Biochemist: The target is a BON domain-containing protein from Nitrososphaerota.

Target sequence: MLTVIKKHSNFNKILLIFFTFINKFHHLRIMTTMIQVNLEVGNVDSAEEWTNEIVNVYADMEISDVSISGNKISFKAGLSGMDDTTGDDIKLKIDEYATMSDVEIKNISC

Starting minibinder: SDLERIRRRVEGNPKAQEHYAVLRRNVDERRRNAGRPPSAAVIQFFATLHEKMAERFPDVLSEEDLDVIAAIIARVLA

In silico complex, binder last:
């Protein structure tokens, strides 16, 4: 009786640790990874207008913390529900937006 | 194929070729994710791409070519 009870108690502790670990990983898997983007553009009349196009017209990235000074644009970008997004993934999308808007990217860091 | 038809139509126009490359990459990505329903964001991106191509390349892409592009998009979003 006591040996069986002790075995079940240790097993429950292991299961609790395992469930806590799984819940932590499950929570992380649903979070969108956000990447800091800093870029400078050329051949645009308004960097703000193009950034609004990215946010509201193309609309396939999550964008936050937008800051614009002249032709320098910074924001955080992510792909909804993806926790393994890289800077190269974000650069690829930004390059596509620049193509579709005929915008020159002078430099970019992601 | 329908994609090859559009590729041939954009030959000789560098800007149209760049838009075709965007279409091709996003079609291929959608095909790799065909087990998941497309998000509203993905649908909107394809709609915007179709609109941009129609507005910018009327001398390169006929109405029939634009209908082909729409059909390509509809198939990968289905």

Structural biologist: All the structures and outcomes here come from a prediction model, and none has been tested by experiment.

Biochemist: The first candidate is His19→Ser. Binder His19, in helix 2, rests against the target's Thr99 and Met100. What happens?

Structural biologist: It is predicted to bind much more weakly, and the model cannot place it reliably on the target. Serine is far smaller than histidine, so this design may depend on the ring to cover that patch. The starting design remains our reference for comparison.

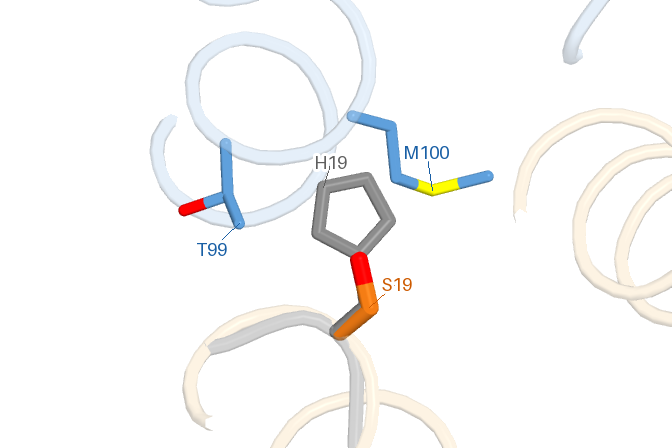
His19→Ser overlaid on the reference pose beside target Thr99 and Met100, with the old side chain gray, the new one orange and target residues blue. These views use one predicted model apiece and draw its polar contacts as dashes; the discussion ignores those that don't recur across predictions.

Biochemist: What about Lys15→Glu/Val22→Trp, both in helix 2? Lys15 forms a salt bridge with target Asp102, and Val22 sits against target Glu96 and Thr99.

Structural biologist: The pair is computed to be strongly unfavorable, with no dependable binding arrangement. Glutamate could repel Asp102, and tryptophan may be too large for the valine's space. Either could be responsible.

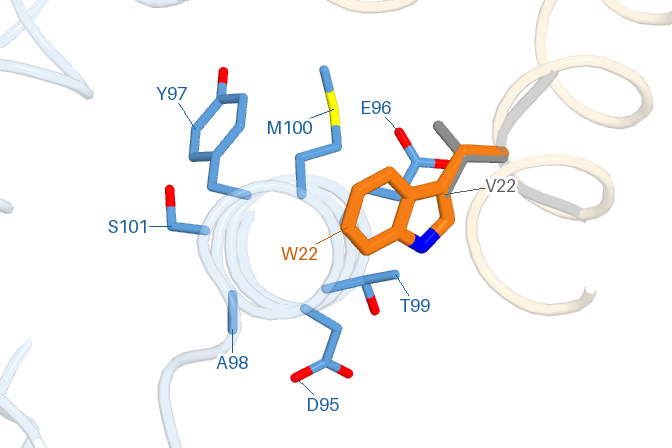
Val22→Trp overlaid on the reference pose, with target residues Asp95 through Ser101.

Biochemist: Next is Val22→Arg/Gln44→Ile. Val22 has those same neighbors, while Gln44, in helix 3, hydrogen-bonds to the target backbone at Asn56 and Val57.

Structural biologist: This is expected to hurt badly, and its placement is uncertain. Arginine might look like a partner for target Glu96, but it may not fit where a compact valine does. Isoleucine's side chain also cannot make the glutamine's hydrogen bonds.

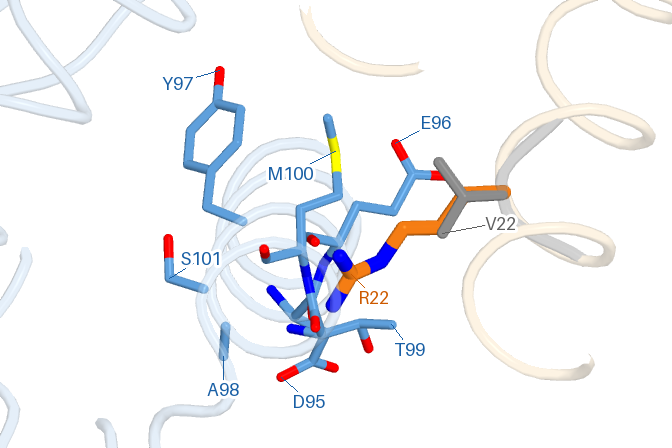
Val22→Arg overlaid on the reference pose, with target Glu96, Thr99 and their neighbors.

Biochemist: And Lys15→Val alone, at the position that pairs with target Asp102?

Structural biologist: It is predicted to bind worse. Val15 makes no lasting contact with the target, the binder moves, and its Val22 loses touch with target Thr99. The lysine's reach and positive charge probably help anchor this end of helix 2.

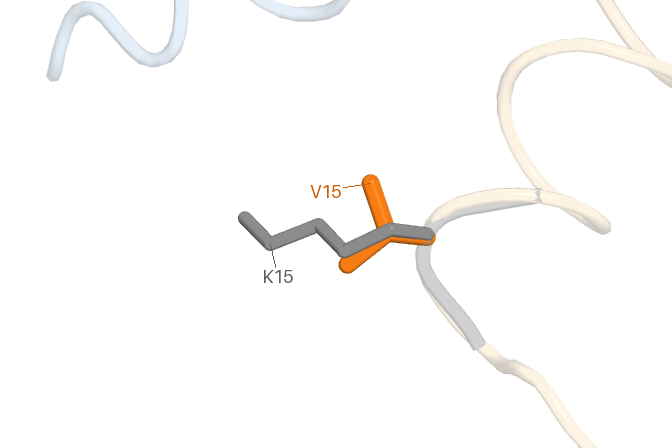
Lys15→Val with the reference binder overlaid on the new pose, and no target residue near enough to draw.

Biochemist: How does Arg25→Ser/Leu49→Ile fare? Arg25, in helix 2, lies against target Leu92 and Glu96 and forms a salt bridge with the latter, though it is near the like-charged Lys93. Leu49, in helix 3, touches target Met100.

Structural biologist: Weaker binding is predicted. Ser25 hydrogen-bonds to Glu96 but gives up the salt bridge and the Leu92 contact, while Ile49 still meets Met100. The binder repositions, bringing its Val22 onto Met100 and its Glu29 near both target Lys93, which attracts it, and Asp60, which repels it. Binder Lys15 loses its salt bridge, and His19 and Val22 leave target Thr99. The lost charge pairs are a plausible cause, though the two changes cannot be separated.

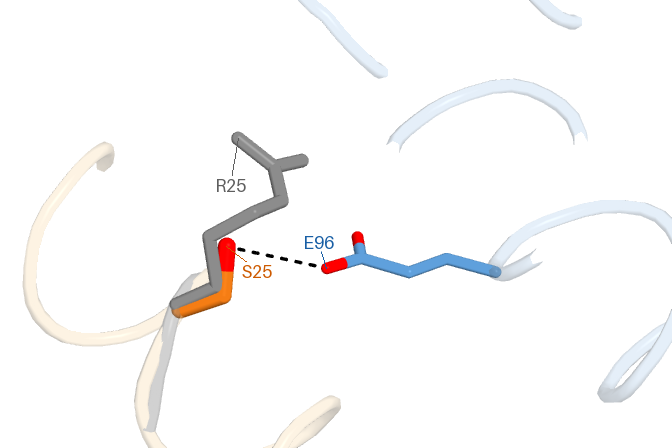
Arg25→Ser near target Glu96, with the reference binder overlaid on the new pose.

Biochemist: Now Thr48→Val/Arg56→Tyr, both in helix 3. Thr48 nestles against target Val57, Tyr58 and Met100. Arg56 hydrogen-bonds to the backbone of Met100 and touches target Ser101.

Structural biologist: The prediction is much weaker binding, with no trustworthy pose. Valine has threonine's shape but lacks its hydroxyl, and tyrosine is unlikely to reproduce arginine's flexible reach to the backbone. Either polar group could matter.

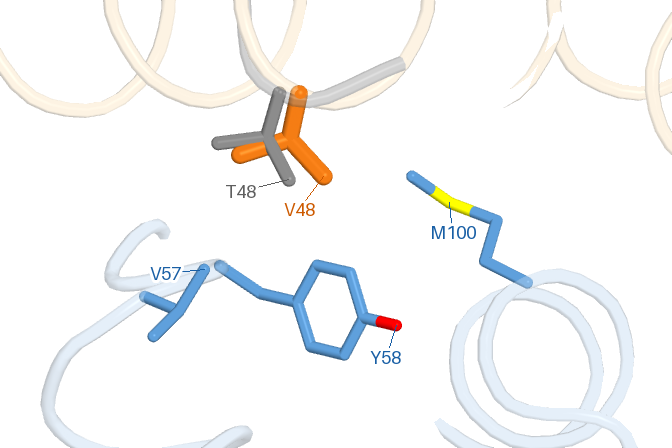
Thr48→Val overlaid on the reference pose, with target Val57, Tyr58 and Met100.

Biochemist: What does Leu49→Phe do at the leucine's contact with target Met100?

Structural biologist: It is predicted to be very harmful, and the model no longer settles on a complex. Aromatic rings often suit methionine, but this spot probably has too little room for one.

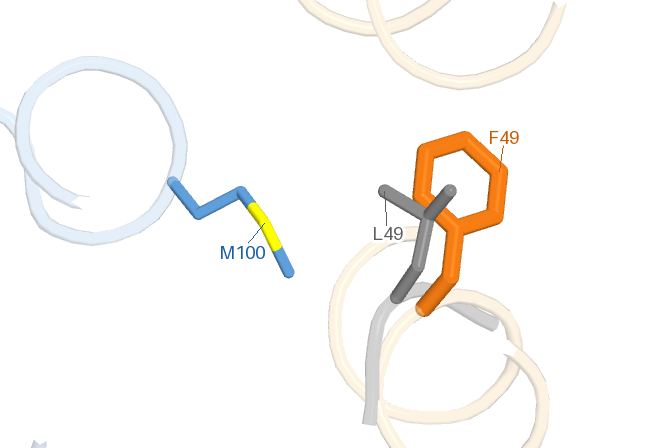
Leu49→Phe overlaid on the reference pose beside target Met100.

Biochemist: Then Thr48→Leu/Arg56→Ser, replacing the threonine by target Val57, Tyr58 and Met100 and the arginine that reaches the Met100 backbone?

Structural biologist: This candidate is predicted to bind far worse and cannot be placed with confidence. Leucine may crowd the site, and serine is probably too short to reach the backbone. Both candidates altering these positions remove the hydroxyl and the arginine together, so we cannot tell which matters more.

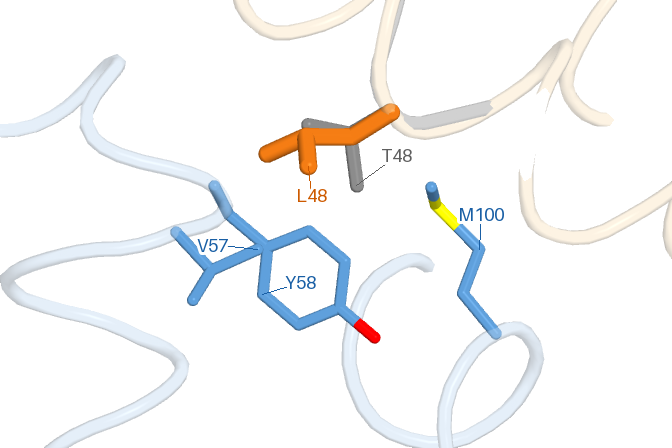
Thr48→Leu overlaid on the reference pose, with target Val57, Tyr58 and Met100.

Biochemist: Consider Phe45→Arg/Thr48→Arg. Phe45, in helix 3, lies against target Tyr58, Asp60, Tyr97 and Met100, next to the patch Thr48 covers.

Structural biologist: That is computed to be highly unfavorable, and no clear binding mode emerges. Despite acidic residues nearby, this surface is largely aromatic and nonpolar, so burying long, charged side chains there is likely to be costly.

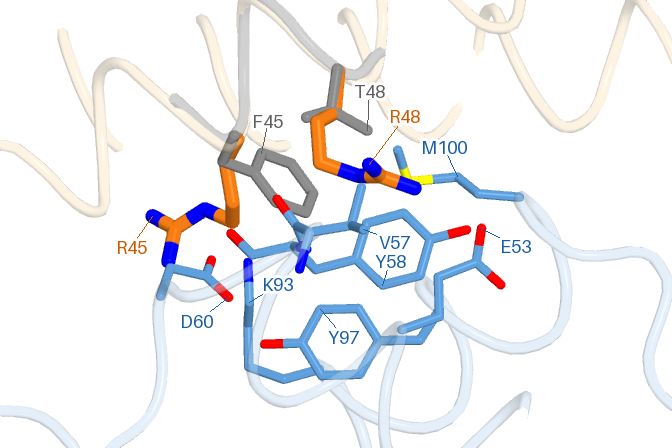
Phe45→Arg/Thr48→Arg overlaid on the reference pose, with target residues including Val57, Tyr58, Asp60, Tyr97 and Met100.

Biochemist: What about Met53→Phe? The binder's Met53 is in helix 3 and has no persistent contact with the target.

Structural biologist: It is predicted to bind much more tightly and becomes the reference. Phe53 makes no consistent target contact either, but the binder resettles so that its Val22 and Arg56 lie against target Met100. Binder His19 leaves target Thr99, and Arg25 moves away from the repulsion of target Lys93. The effect seems indirect, perhaps through the way the binder's helices fit together.

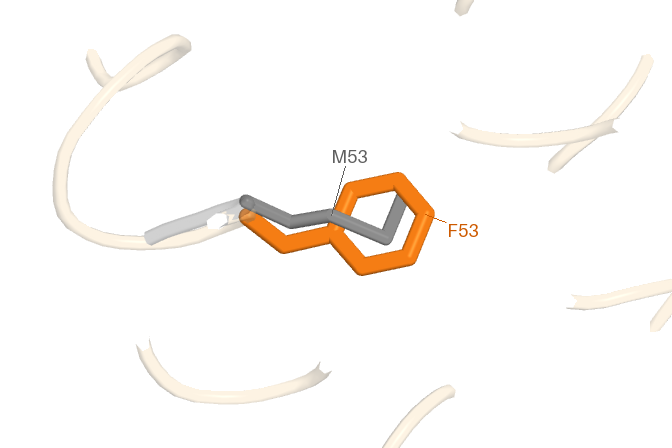
Met53→Phe with the previous binder overlaid on the new pose, and no target residue near enough to draw.

Biochemist: And Glu11→Ala on that reference? Glu11 is in a binder loop and does not regularly touch the target.

Structural biologist: The change is predicted to be harmless, with no clear gain, so it is not kept. Ala11 also stays off the target. The binder moves and its Phe45 loses a contact with target Glu96, apparently at little cost.

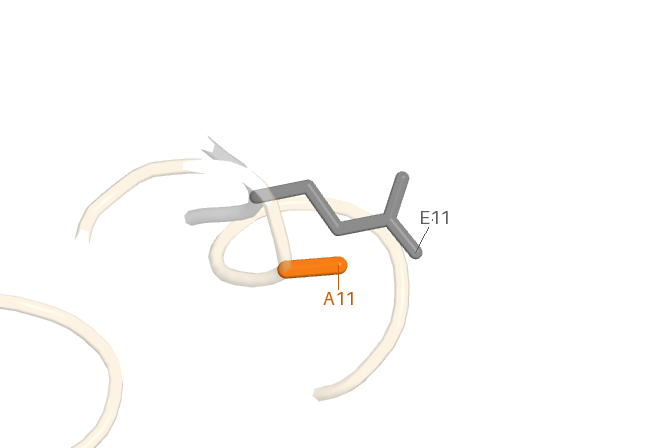
Glu11→Ala, with no target residue near enough to draw.

Biochemist: Next comes Arg25→Gln/Pro38→Val. Arg25 still touches target Leu92 and pairs with Glu96. Pro38 is in a binder loop, without a stable target contact.

Structural biologist: These are expected to hurt greatly, leaving the complex poorly defined. Glutamine, like the earlier serine, cannot form the salt bridge, which suggests the charge matters. Losing the proline could also loosen the loop leading into helix 3.

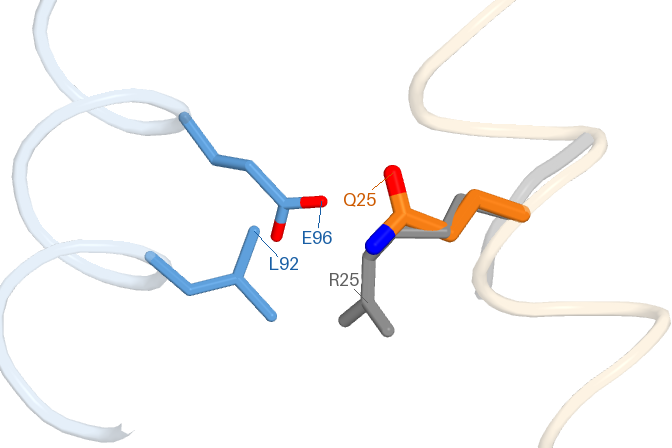
Arg25→Gln overlaid on the reference pose, with target Leu92 and Glu96.

Biochemist: How about Glu18→Asp/Ala47→Gly? Glu18, in helix 2, only grazes target Thr99, and Ala47, in helix 3, makes no sustained target contact.

Structural biologist: The pair is predicted to bind better, and both changes enter the reference. The binder adjusts its position, yet Asp18 still just brushes Thr99 and Gly47 stays out of contact. The contacts do not explain the gain.

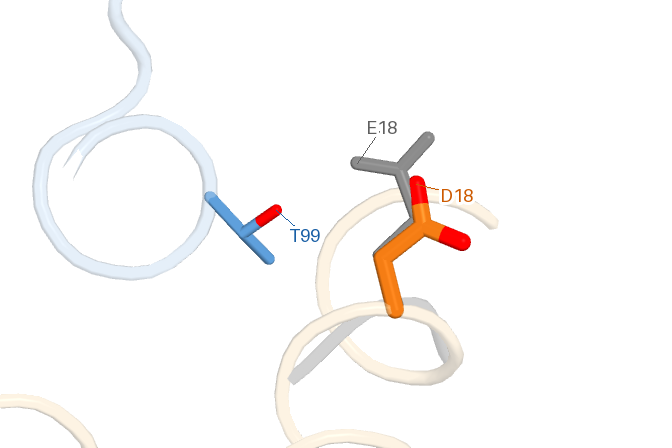
Glu18→Asp beside target Thr99.

Biochemist: Now His19→Ser/Val42→Thr. In this reference, His19 touches only target Met100, and Val42, in helix 3, has no regular target partner.

Structural biologist: Tighter binding is predicted, and this becomes the reference. Ser19 keeps the Met100 contact, while Thr42 stays off the target. Binder Phe53 now reaches Met100, and Phe45 no longer does.

The same serine was predicted to be very harmful in the starting design. Here the histidine has already left target Thr99, so it may be more dispensable, and a smaller residue might give Phe53 room. Thr42 could also contribute. A change's effect evidently can depend on the rest of the binder.

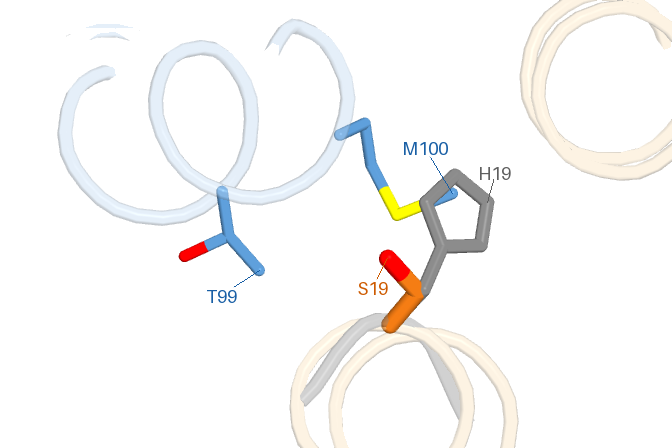
His19→Ser near target Thr99 and Met100, with the previous binder overlaid on the new pose.

Biochemist: What follows from Asp18→Lys/Ser19→Leu, where Asp18 skims target Thr99 and Ser19 touches target Met100?

Structural biologist: It is predicted to bind far more weakly. Lys18 and Leu19 keep those same contacts, but the binder shifts. Its Phe45 and Thr48 move onto Met100 and lose target Tyr58 and Val57 respectively, while Phe53 loses Met100. Leucine may displace the phenylalanine and unseat helix 3, although the charge reversal at position 18 could share the blame.

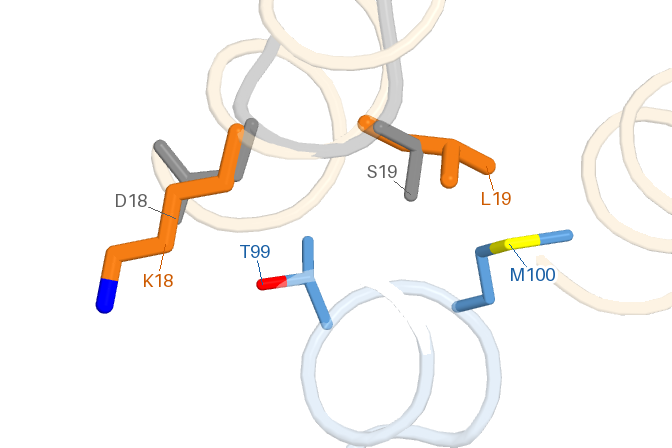
Asp18→Lys/Ser19→Leu beside target Thr99 and Met100.

Biochemist: And Asp18→His/Lys52→Ser? Asp18 has its light contact with target Thr99. Lys52, in helix 3, forms a salt bridge with target Glu53 and lies along Met100.

Structural biologist: The combination is computed to be very unfavorable, with no reliable placement. Serine lacks both the charge for Glu53 and the long chain that covers Met100. That is a likely cause, but this candidate and the previous one also both remove the acid at position 18.

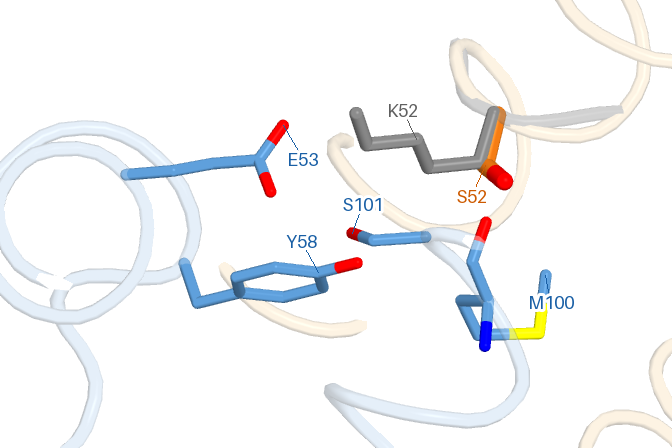
Lys52→Ser overlaid on the reference pose, with target Glu53, Tyr58, Met100 and Ser101.

Biochemist: Which design comes out best overall?

Structural biologist: The one carrying Glu18→Asp/His19→Ser/Val42→Thr/Ala47→Gly/Met53→Phe. It is predicted to bind far better than the starting design, with a confidently modelled interface.

Its sequence: SDLERIRRRVEGNPKAQDSYAVLRRNVDERRRNAGRPPSAATIQFFGTLHEKFAERFPDVLSEEDLDVIAAIIARVLA

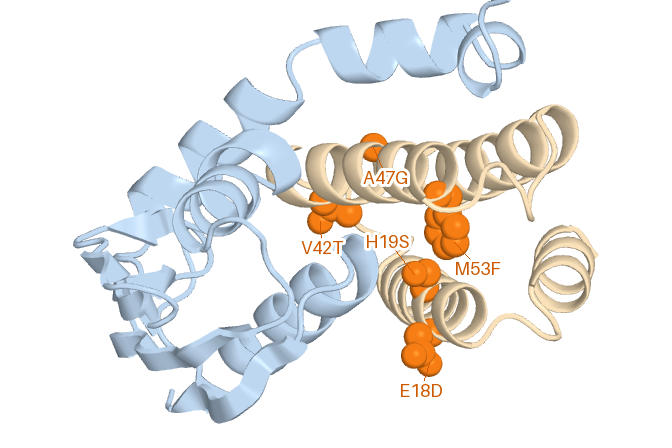
The whole final complex, with the target pale blue, the binder pale orange and side chains that differ from the start as orange spheres.

Biochemist: So what does this target want from a binder?

Structural biologist: The predictions favor close packing around target Met100, supplied by binder Ser19, Val22, Leu49, Lys52 and Phe53. Phenylalanine suits position 53, whereas position 49 seems to need something smaller and position 22 a compact side chain. Beside this patch, the aromatic binder Phe45 covers target Tyr58, Asp60 and Tyr97, and the small Thr48 fits against Val57 and Tyr58.

Around that center, they favor long, positive side chains facing the target's acids: binder Lys15 and Arg56 with Asp102, Arg25 with Glu96, and Lys52 with Glu53. Polar groups complete the interface. Binder Asn26 hydrogen-bonds to target Glu96, Gln44 and Thr48 to the backbone of Val57, and Arg56 to that of Thr99 and Met100.

They argue against removing those charges or hydrogen bonds and against putting bulk or charge at binder positions 22 and 48, or charge at 45, though much of that evidence comes from paired changes. They also favor looking just outside the contact surface, since the largest predicted gain comes from a residue that initially has no steady hold on the target.